# Shaping a minibinder against a Micrococcales protein

The starting design is a 92-residue minibinder that rests its third and fourth helices, and the loop between them, against its target: a mycothiol-dependent maleylpyruvate isomerase metal-binding domain-containing protein from Micrococcales. All structures and effects described here are predictions from a structural model, plausible but untested by experiment.

Target sequence: MAMTGTSPLAPPDVEEVRRDARAALDAVTTAARSLDDTDLAGPSALPGWSRSHVLAHVTAIGEAMARQAERAARGELVEVYDGGAVGREAGIQTGARRTVAEHAAALESLAERLDAAWPAPGSTGWDAPVTYRDGTVADALVAWWREARIHAVDLDAGIGLDTWPRLLGLHLLDFLGVRLTDDVVVEVAEEPARLRVGPGGLRLAAEPGASPHAETPVGSDPGFDAHDGVVVRGRLTDVAAWLAGRTPDAEPDTFRAGEPAPLPEIGPWPSPYSPPR

Starting binder: MPLTLDELVRLLAERSGLSEEDVRRVWREFQEYRRRRPKSEEADREDIDAFFWMIAKARRRRGLSGAPGLMTEDQYEFLFERVYDVMLRELR

Structure prediction before any mutation:
């Protein structure tokens, strides 16, 4: 039955996110098994990290999020990582020395742990607080989902941007919008509505030629000066990849006041000290 | 173990794609910025975020695009902690 599509502003459905995160982890595990030790030592798409570093990171962040969910189920708030950022970096360097077989085993163990750690569908357990970004277990799932999907591509082992579902693309526009100094209008084929992305996250944009103030005096030109923003046009996955600091498959077309322009520069990753919205 | 300033500069250059000279220039700009800032834990964290925006602006001035050196939450948090540690020792 044809239904109107889910609003681009609707929060992600937890069960859909859970399934997609598992699919991402399964893809990473399969890709890891396809590598040999020379491949592992080779570069990933992340500057300065080998494929083995990427796999070690995926395992580490997955275990951290599983721990958040497990402890939240017991009413406990715990640090995201033992030893803080220094301990995490050391753990990534240690994990980067794993063989293919050791990585595959760690990822398989992680998948089982995460499946056991997540609350049952519809449980109030999804609302339980965690330390991660002062959020809930649902926020930990969403964070794991971002990491799994993004780093699957970063692995540079045959997993492409085409694996990113619409739900993830929209979430990334919302989550990563803070990397922009000013709002941009985003036009993607996947969404009939024009989107606005910026420091306040993802919102709907006004229709072209429509004034949010409703009136333009006769004889005036409300043109591009009245809407002096940037328009980014492309596939949803390419726009999301750009905001994530990754190379799009096809660079989005960008316009300022209707004229071709370069993509805006993006700032740092969203601060870990800012709660998710 | 804590990084020296020289080690931090090298790390930031590797992760940002900027030269060490450019990173040092941003660090000096950050020193000046910090001079007028309150010295509280909350302000210190805000200042580190501002530092990474200065890095992003420096990348823009060099025409760098597509592959920023700050690509994951883990990398940002790690670099954040390193900058924070050096800031507290060097820019009190």
């Amino acid at each position: 039955m044809a239904m109107t599509g889910t609003s681009p502003l609707a929060p992600p459905d937890v069960e859909e996110v859970r399934r997609d995160a598992r699919a991402a982890l399964d893809a990473v595990t399969t890709a890891a098994r396809s590598l040999d030790d020379t491949d592992l030592a080779g570069p990933s798409a992340l500057p300065g990290w080998s494929r083995s570093h990427v796999l070690a990171h995926v395992t580490a962040i997955g275990e951290a999020m599983a721990r958040q969910a497990e402890r939240a189920a017991r009413g406990e708030l715990v640090e995201v990582y033992d030893g803080g950022a220094v301990g995490r970096e050391a753990g990534i360097q240690t994990g980067a020395r794993r063989t293919v077989a050791e990585h595959a085993a760690a990822l398989e163990s992680l998948a089982e742990r995460l499946d056991a750690a997540w609350p049952a569908p519809g449980s109030t357990g999804w609302d339980a607080p965690v330390t991660y970004r002062d959020g809930t277990v649902a926020d930990a799932l969403v964070a794991w989902w971002r990491e799994a999907r993004i780093h699957a591509v970063d692995l540079d082992a045959g997993i492409g941007l085409d694996t990113w579902p619409r739900l993830l693309g929209l979430h990334l526009l919302d989550f990563l919008g803070v990397r922009l100094t000013d709002d941009v209008v985003v036009e993607v084929a996947e969404e009939p509505a024009r989107l606005r992305v910026g420091p306040g996250g993802l919102r709907l944009a006004a229709e072209p030629g429509a004034s949010p103030h409703a009136e333009t005096p006769v004889g005036s030109d409300p043109g591009f000066d009245a809407h002096d923003g940037v328009v980014v046009r492309g596939r949803l996955t390419d726009v999301a990849a750009w905001l994530a600091g990754r190379t799009p498959d096809a660079e989005p077309d960008t316009f300022r006041a209707g004229e071709p322009a370069p993509l805006p520069e993006i700032g740092p990753w969203p601060s870990p000290y800012s709660p998710p919205r | 173990m804590p990084l020296t300033l020289d080690e931090l500069v090298r790390l930031l250059a590797e992760r940002s794609g900027l030269s060490e000279e450019d990173v040092r220039r941003v660090w000096r700009e950050f020193q000046e910025y910090r001079r007028r800032r309150p010295k509280s834990e909350e302000a210190d964290r805000e200042d580190i975020d501002a530092f990474f925006w200065m890095i992003a602006k420096a990348r823009r001035r060099r025409g760098l695009s597509g592959a920023p050196g700050l690509m994951t939450e883990d990398q940002y948090e790690f670099l954040f902690e390193r900058v924070y540690d050096v800031m507290l020792r060097e820019l009190r």

Helix 3 lies along the target's proline-rich tail, with F52 and W53 against target P268. The loop passes target R179 and R246. Helix 4 brings E73 to target R133 and R146, and D74 and E77 to target R88. Residues belong to the binder unless assigned to the target. Each mutant is built on, and compared with, the best design so far, called the baseline.

## The loop and its flanking helices

The binder is first changed by R45→E and Q75→M. What follows for predicted binding is impairment. Originally, R45 grazes target Y273 and Q75 grazes target W49. The mutant cannot be placed reliably, and such light contacts do not explain why.

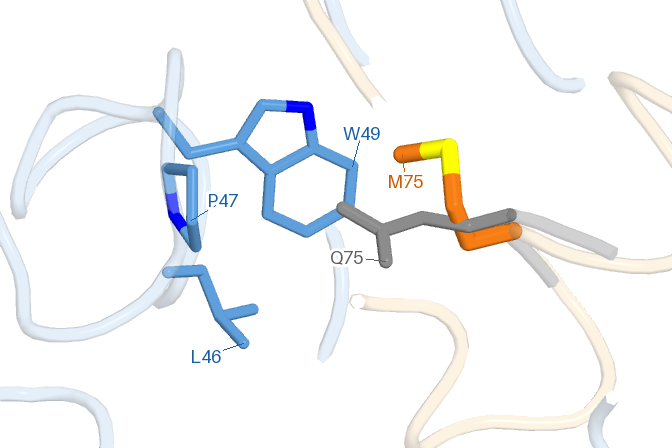
Q75→M, laid onto the baseline pose near target L46, P47 and W49, with the old side chain gray, the new one orange and target residues blue. Each close-up shows one of several predicted models, with close polar atoms joined by dashes; the text goes by what most predictions agree on, which may be fewer bonds.

What M71→D and Y76→Q produce is much tighter predicted binding. M71 lies against target L46 and R246; aspartate keeps the backbone hydrogen bond to the latter and forms a salt bridge with target R179. Q76 exchanges tyrosine's packing on target P268, S271 and P272 for target W269, while Q75 settles against target W49. An acid beside arginines is a plausible source of the gain, although neither mutation is tested alone. This mutant becomes the baseline.

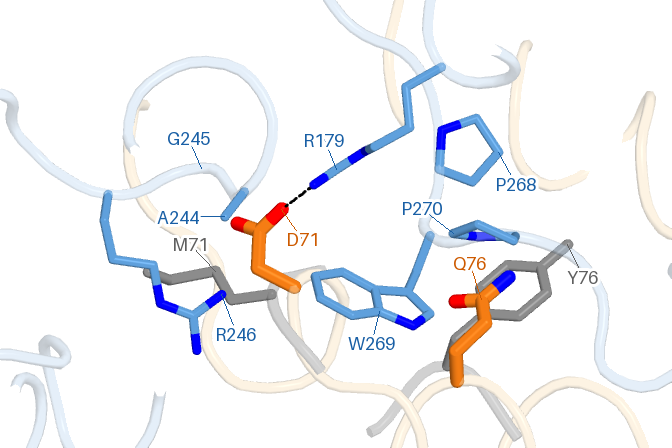
M71→D and Y76→Q, with target R179, R246, P268 and W269.

Carrying D49→N, F52→M and Q75→P, the modelled complex appears less stable than the baseline. N49 only brushes the tail, as aspartate does, and M52 still meets target P268. Proline, however, gives up glutamine's packing on target W49 and H57 and its hydrogen bond to target E89. Lacking a backbone NH, it may also disturb helix 4.

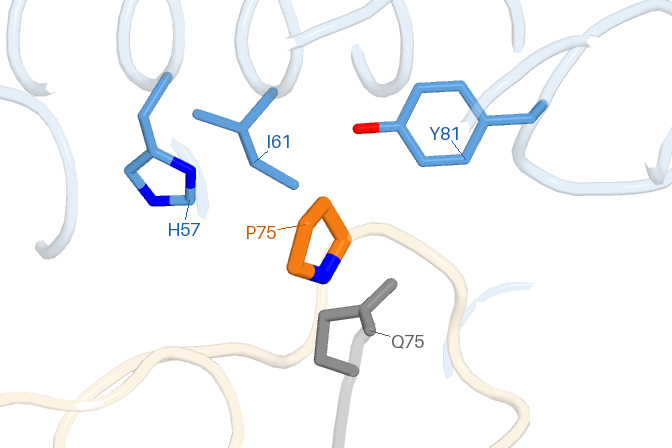
Q75→P, with the baseline binder laid onto the new pose, near target H57, I61 and Y81.

In the F52→K, E73→K mutant, the predicted interaction is greatly weakened. No dependable pose emerges. In the baseline, F52 covers target P268, and E73 pairs with target R133 and R146 while hydrogen-bonding to target Y132. Either lysine could be costly: one replaces a nonpolar ring with a charge, and the other brings positive charge to arginines.

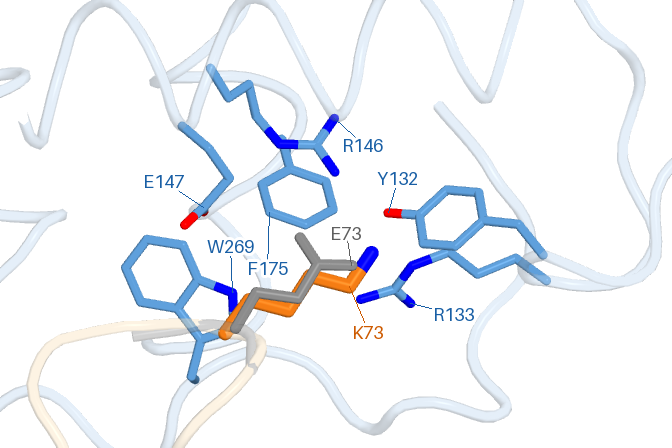
E73→K, laid onto the baseline pose among target Y132, R133, R146 and E147.

## Helix 3, the loop and helix 1

The next mutations are R15→M, R45→D and F52→L, and the predicted result is severe impairment. On helix 1, methionine loses the salt bridge from R15 to target E89, and T72 also leaves target W49. Yet D45 still lies against target Y273 and L52 against target P268, so the contacts account poorly for a decline this large.

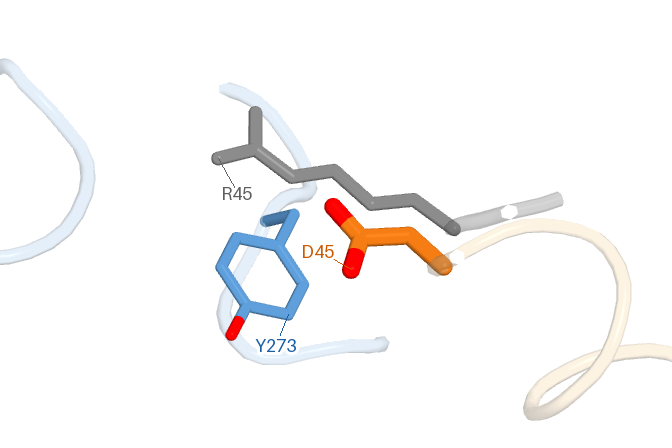
R45→D beside target Y273.

R45→V with P68→W produces weaker predicted binding. Valine retains the contact with target Y273, and A67 gains a backbone hydrogen bond to target G245. Tryptophan, despite its size, only skims target P47, where proline sits snugly. The loop may benefit from proline's rigidity, though losing R45 could also contribute.

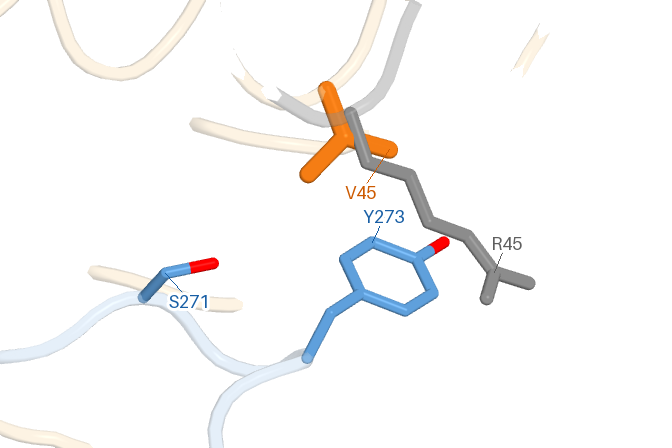
R45→V near target S271 and Y273.

With W53→E and D71→W, the modelled complex appears far less stable. Its arrangement is uncertain, so only the old contacts offer guidance. W53 spreads its broad ring across target R179, T181, G267 and P268, a surface that glutamate would cover poorly. Tryptophan at 71 cannot reproduce the salt bridge to target R179.

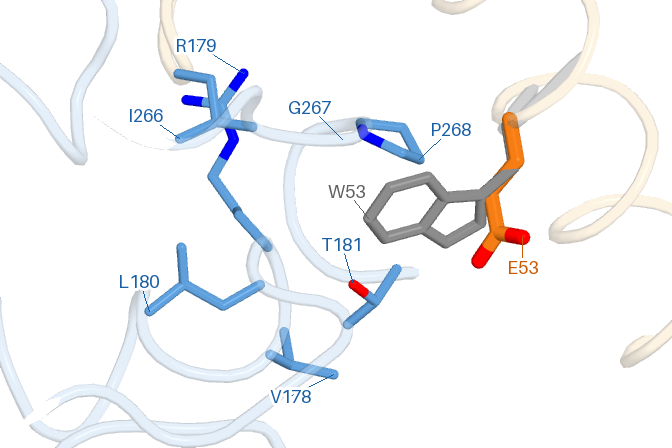
W53→E, laid onto the baseline pose near target R179, T181, G267 and P268.

In the R15→F, L70→N mutant, the predicted interaction is roughly preserved. Phenylalanine drops the salt bridge to target E89. Position 70 shifts from a glancing contact with target W269 to packing on target L46 and W49, and D74 trades a hydrogen bond to target H57 for one to target Y81. The R15 bridge seems dispensable, or its loss is offset. The baseline stays.

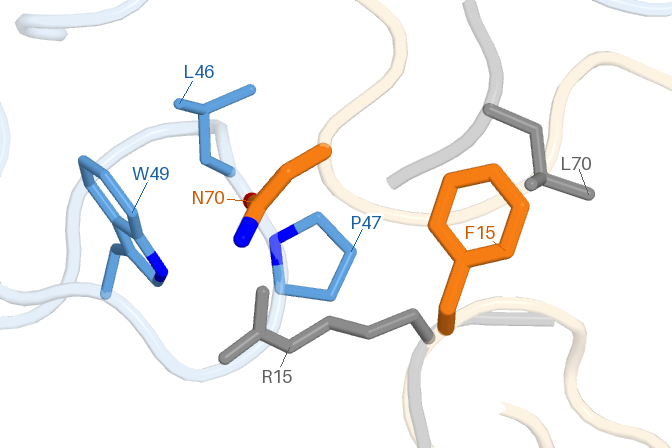
L70→N and R15→F, with the baseline binder laid onto the new pose, near target L46, P47 and W49.

## Polar and aromatic contacts across the interface

The binder is changed by P68→H and D74→I, and impairment of predicted binding follows. Histidine has only a light hold on target L46 and P47. Isoleucine packs among target H57, I61, Y81 and R88 and removes an acid from beside target E147, but forfeits aspartate's hydrogen bond to target H57 and salt bridge to target R88. The added nonpolar contact apparently does not repay the combined losses.

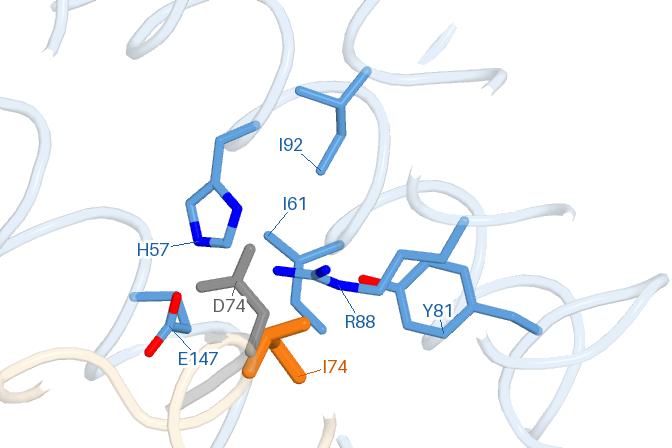
D74→I among target H57, I61, Y81, R88 and E147.

What R45→Q and F52→I produce is much weaker predicted binding. The model finds no convincing placement. Both original residues rest on rings of the tail, R45 on target Y273 and F52 on target P268. Flat guanidinium and phenyl groups suit such surfaces, and the replacements may fit less well, but their separate effects are unknown.

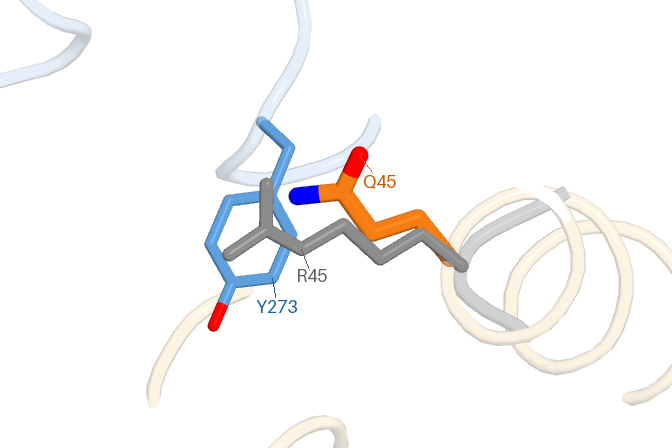
R45→Q, laid onto the baseline pose beside target Y273.

Carrying D71→Y and F78→Y, the complex is predicted to be less stable. Y78 keeps phenylalanine's packing on target A85 and E89. Y71 merely brushes target P268 and W269, losing both the salt bridge to target R179 and the backbone hydrogen bond to target R246. Position 71 is the likelier cause, consistent with a preference for aspartate there.

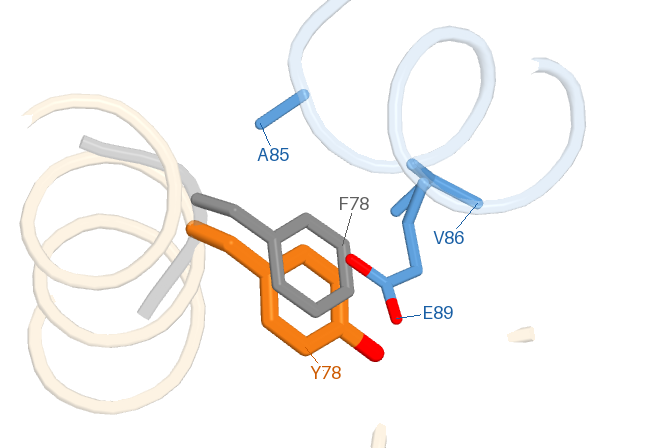
F78→Y near target A85, V86 and E89.

## Helix 4 and the target's tail

In the Q75→N, Q76→Y, E77→D mutant, the predicted interaction is greatly strengthened. N75 gives up glutamine's contacts and just reaches target R88. The restored tyrosine spans target P268, W269 and P272, where glutamine meets only the tryptophan. D77 stays against target P272 and adds a salt bridge to target R133, while E73 gains packing on target R133 and F175. Broader ring contact and the new charge pair probably both help, suggesting that the earlier gain came from D71 rather than Q76. This mutant becomes the baseline.

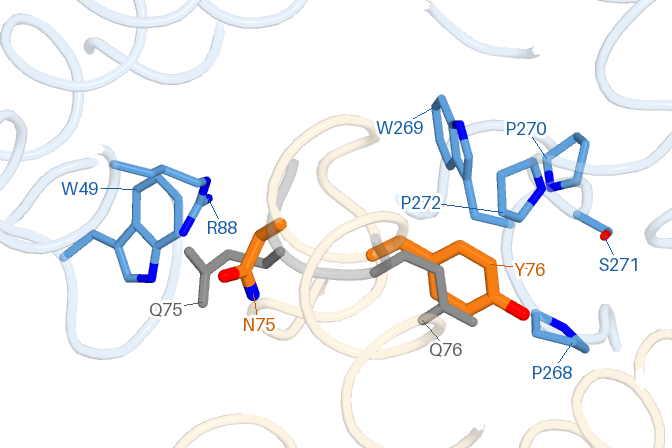
Q76→Y and Q75→N, with target W49, R88, P268, W269 and P272.

The binder next receives R45→Y and D49→Q. What follows is a large impairment of predicted binding. Y45 still meets target Y273. Glutamine, longer than aspartate, hydrogen-bonds to the backbone of target W269 and rests on target S271. T72 leaves target W49 and E73 leaves target F175, but these modest shifts do not clearly explain the decline.

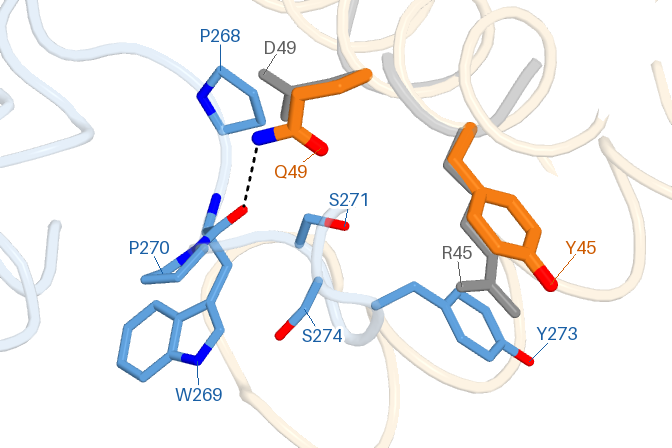
D49→Q and R45→Y beside target W269, S271 and Y273.

T72→S with F78→T produces weaker predicted binding. Without threonine's methyl group, position 72 only grazes target W49 and H151. T78 keeps contact with target A85 but lacks phenylalanine's reach to target R88 and E89. Both smaller side chains probably leave useful surface uncovered.

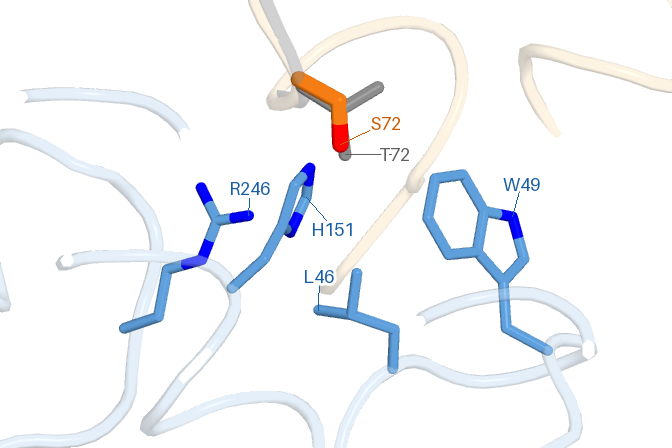
T72→S among target L46, W49, H151 and R246.

Carrying A56→I and E73→A, the modelled complex appears less stable. Isoleucine adds packing on target G267. Alanine still touches target W269 but loses the hydrogen bond to target Y132 and the salt bridges to target R133 and R146. Together with the lysine mutant, this suggests that an acid belongs at 73, despite the like charge of nearby target E147.

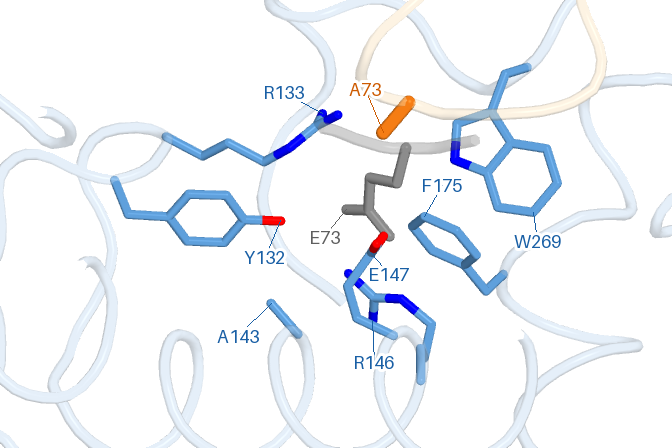
E73→A among target Y132, R133, R146 and W269.

In the R15→D, D49→Q mutant, the predicted interaction is strengthened. Q49 again bonds to the backbone of target W269 and packs on target S271. D15 only grazes target W49; losing arginine removes a salt bridge to target E89, but also a like charge near target R88. N75 gains contact with target H57. Since Q49 appears in both a gain and a loss, its partners matter: Y45 may be harmful, D15 helpful, or both. This mutant becomes the baseline.

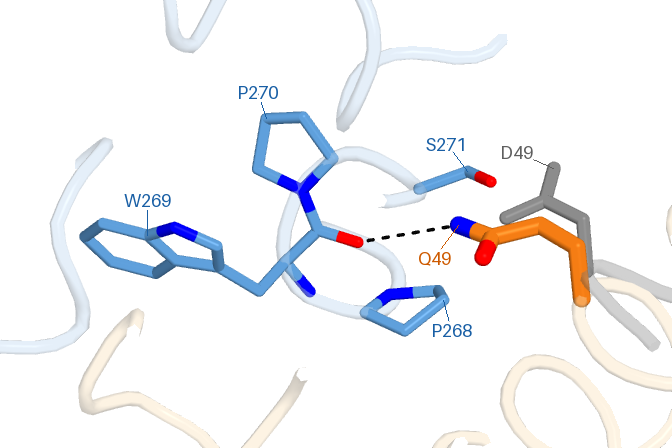
D49→Q beside target P268, W269, P270 and S271.

## The assembled interface

That last mutant is the best overall, with a confidently modelled interface and far better predicted binding than the start. It carries R15→D, D49→Q, M71→D, Q75→N and E77→D, with Y76 restored.

Final binder: MPLTLDELVRLLAEDSGLSEEDVRRVWREFQEYRRRRPKSEEADREDIQAFFWMIAKARRRRGLSGAPGLDTEDNYDFLFERVYDVMLRELR

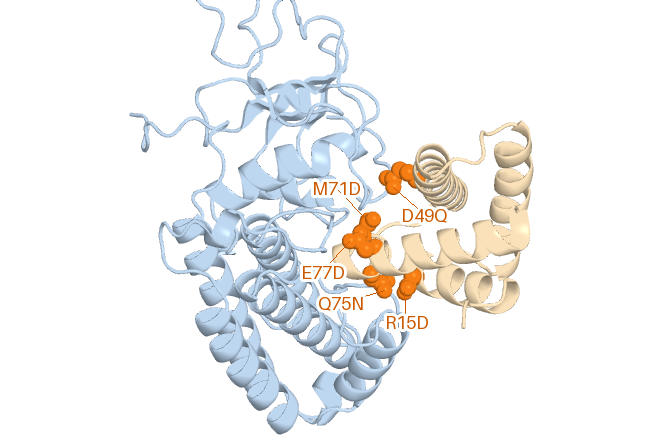
The whole final complex, with the target pale blue, the binder pale orange and side chains that differ from the start as orange spheres.

## What this target wants

Because the mutations come in groups, each preference is an inference. The predictions favor acids facing the target's arginines: D71 at target R179, E73 at target R133 and R146, D74 at target R88, and D77 at target R133. Along the target's tail they favor the aromatic rings of F52, W53 and Y76, with Q49 reaching the backbone. P68, T72 and F78 supply packing worth retaining. Every mutant replacing R45 or F52 fares worse, even when the contact survives, so both are best kept. Positions 15 and 70 appear more tolerant.

The predictions disfavor bulky rings at 71, loss of the acid at 73 or 74, charges at 52 or 53, proline at 75, and smaller side chains at 72 and 78.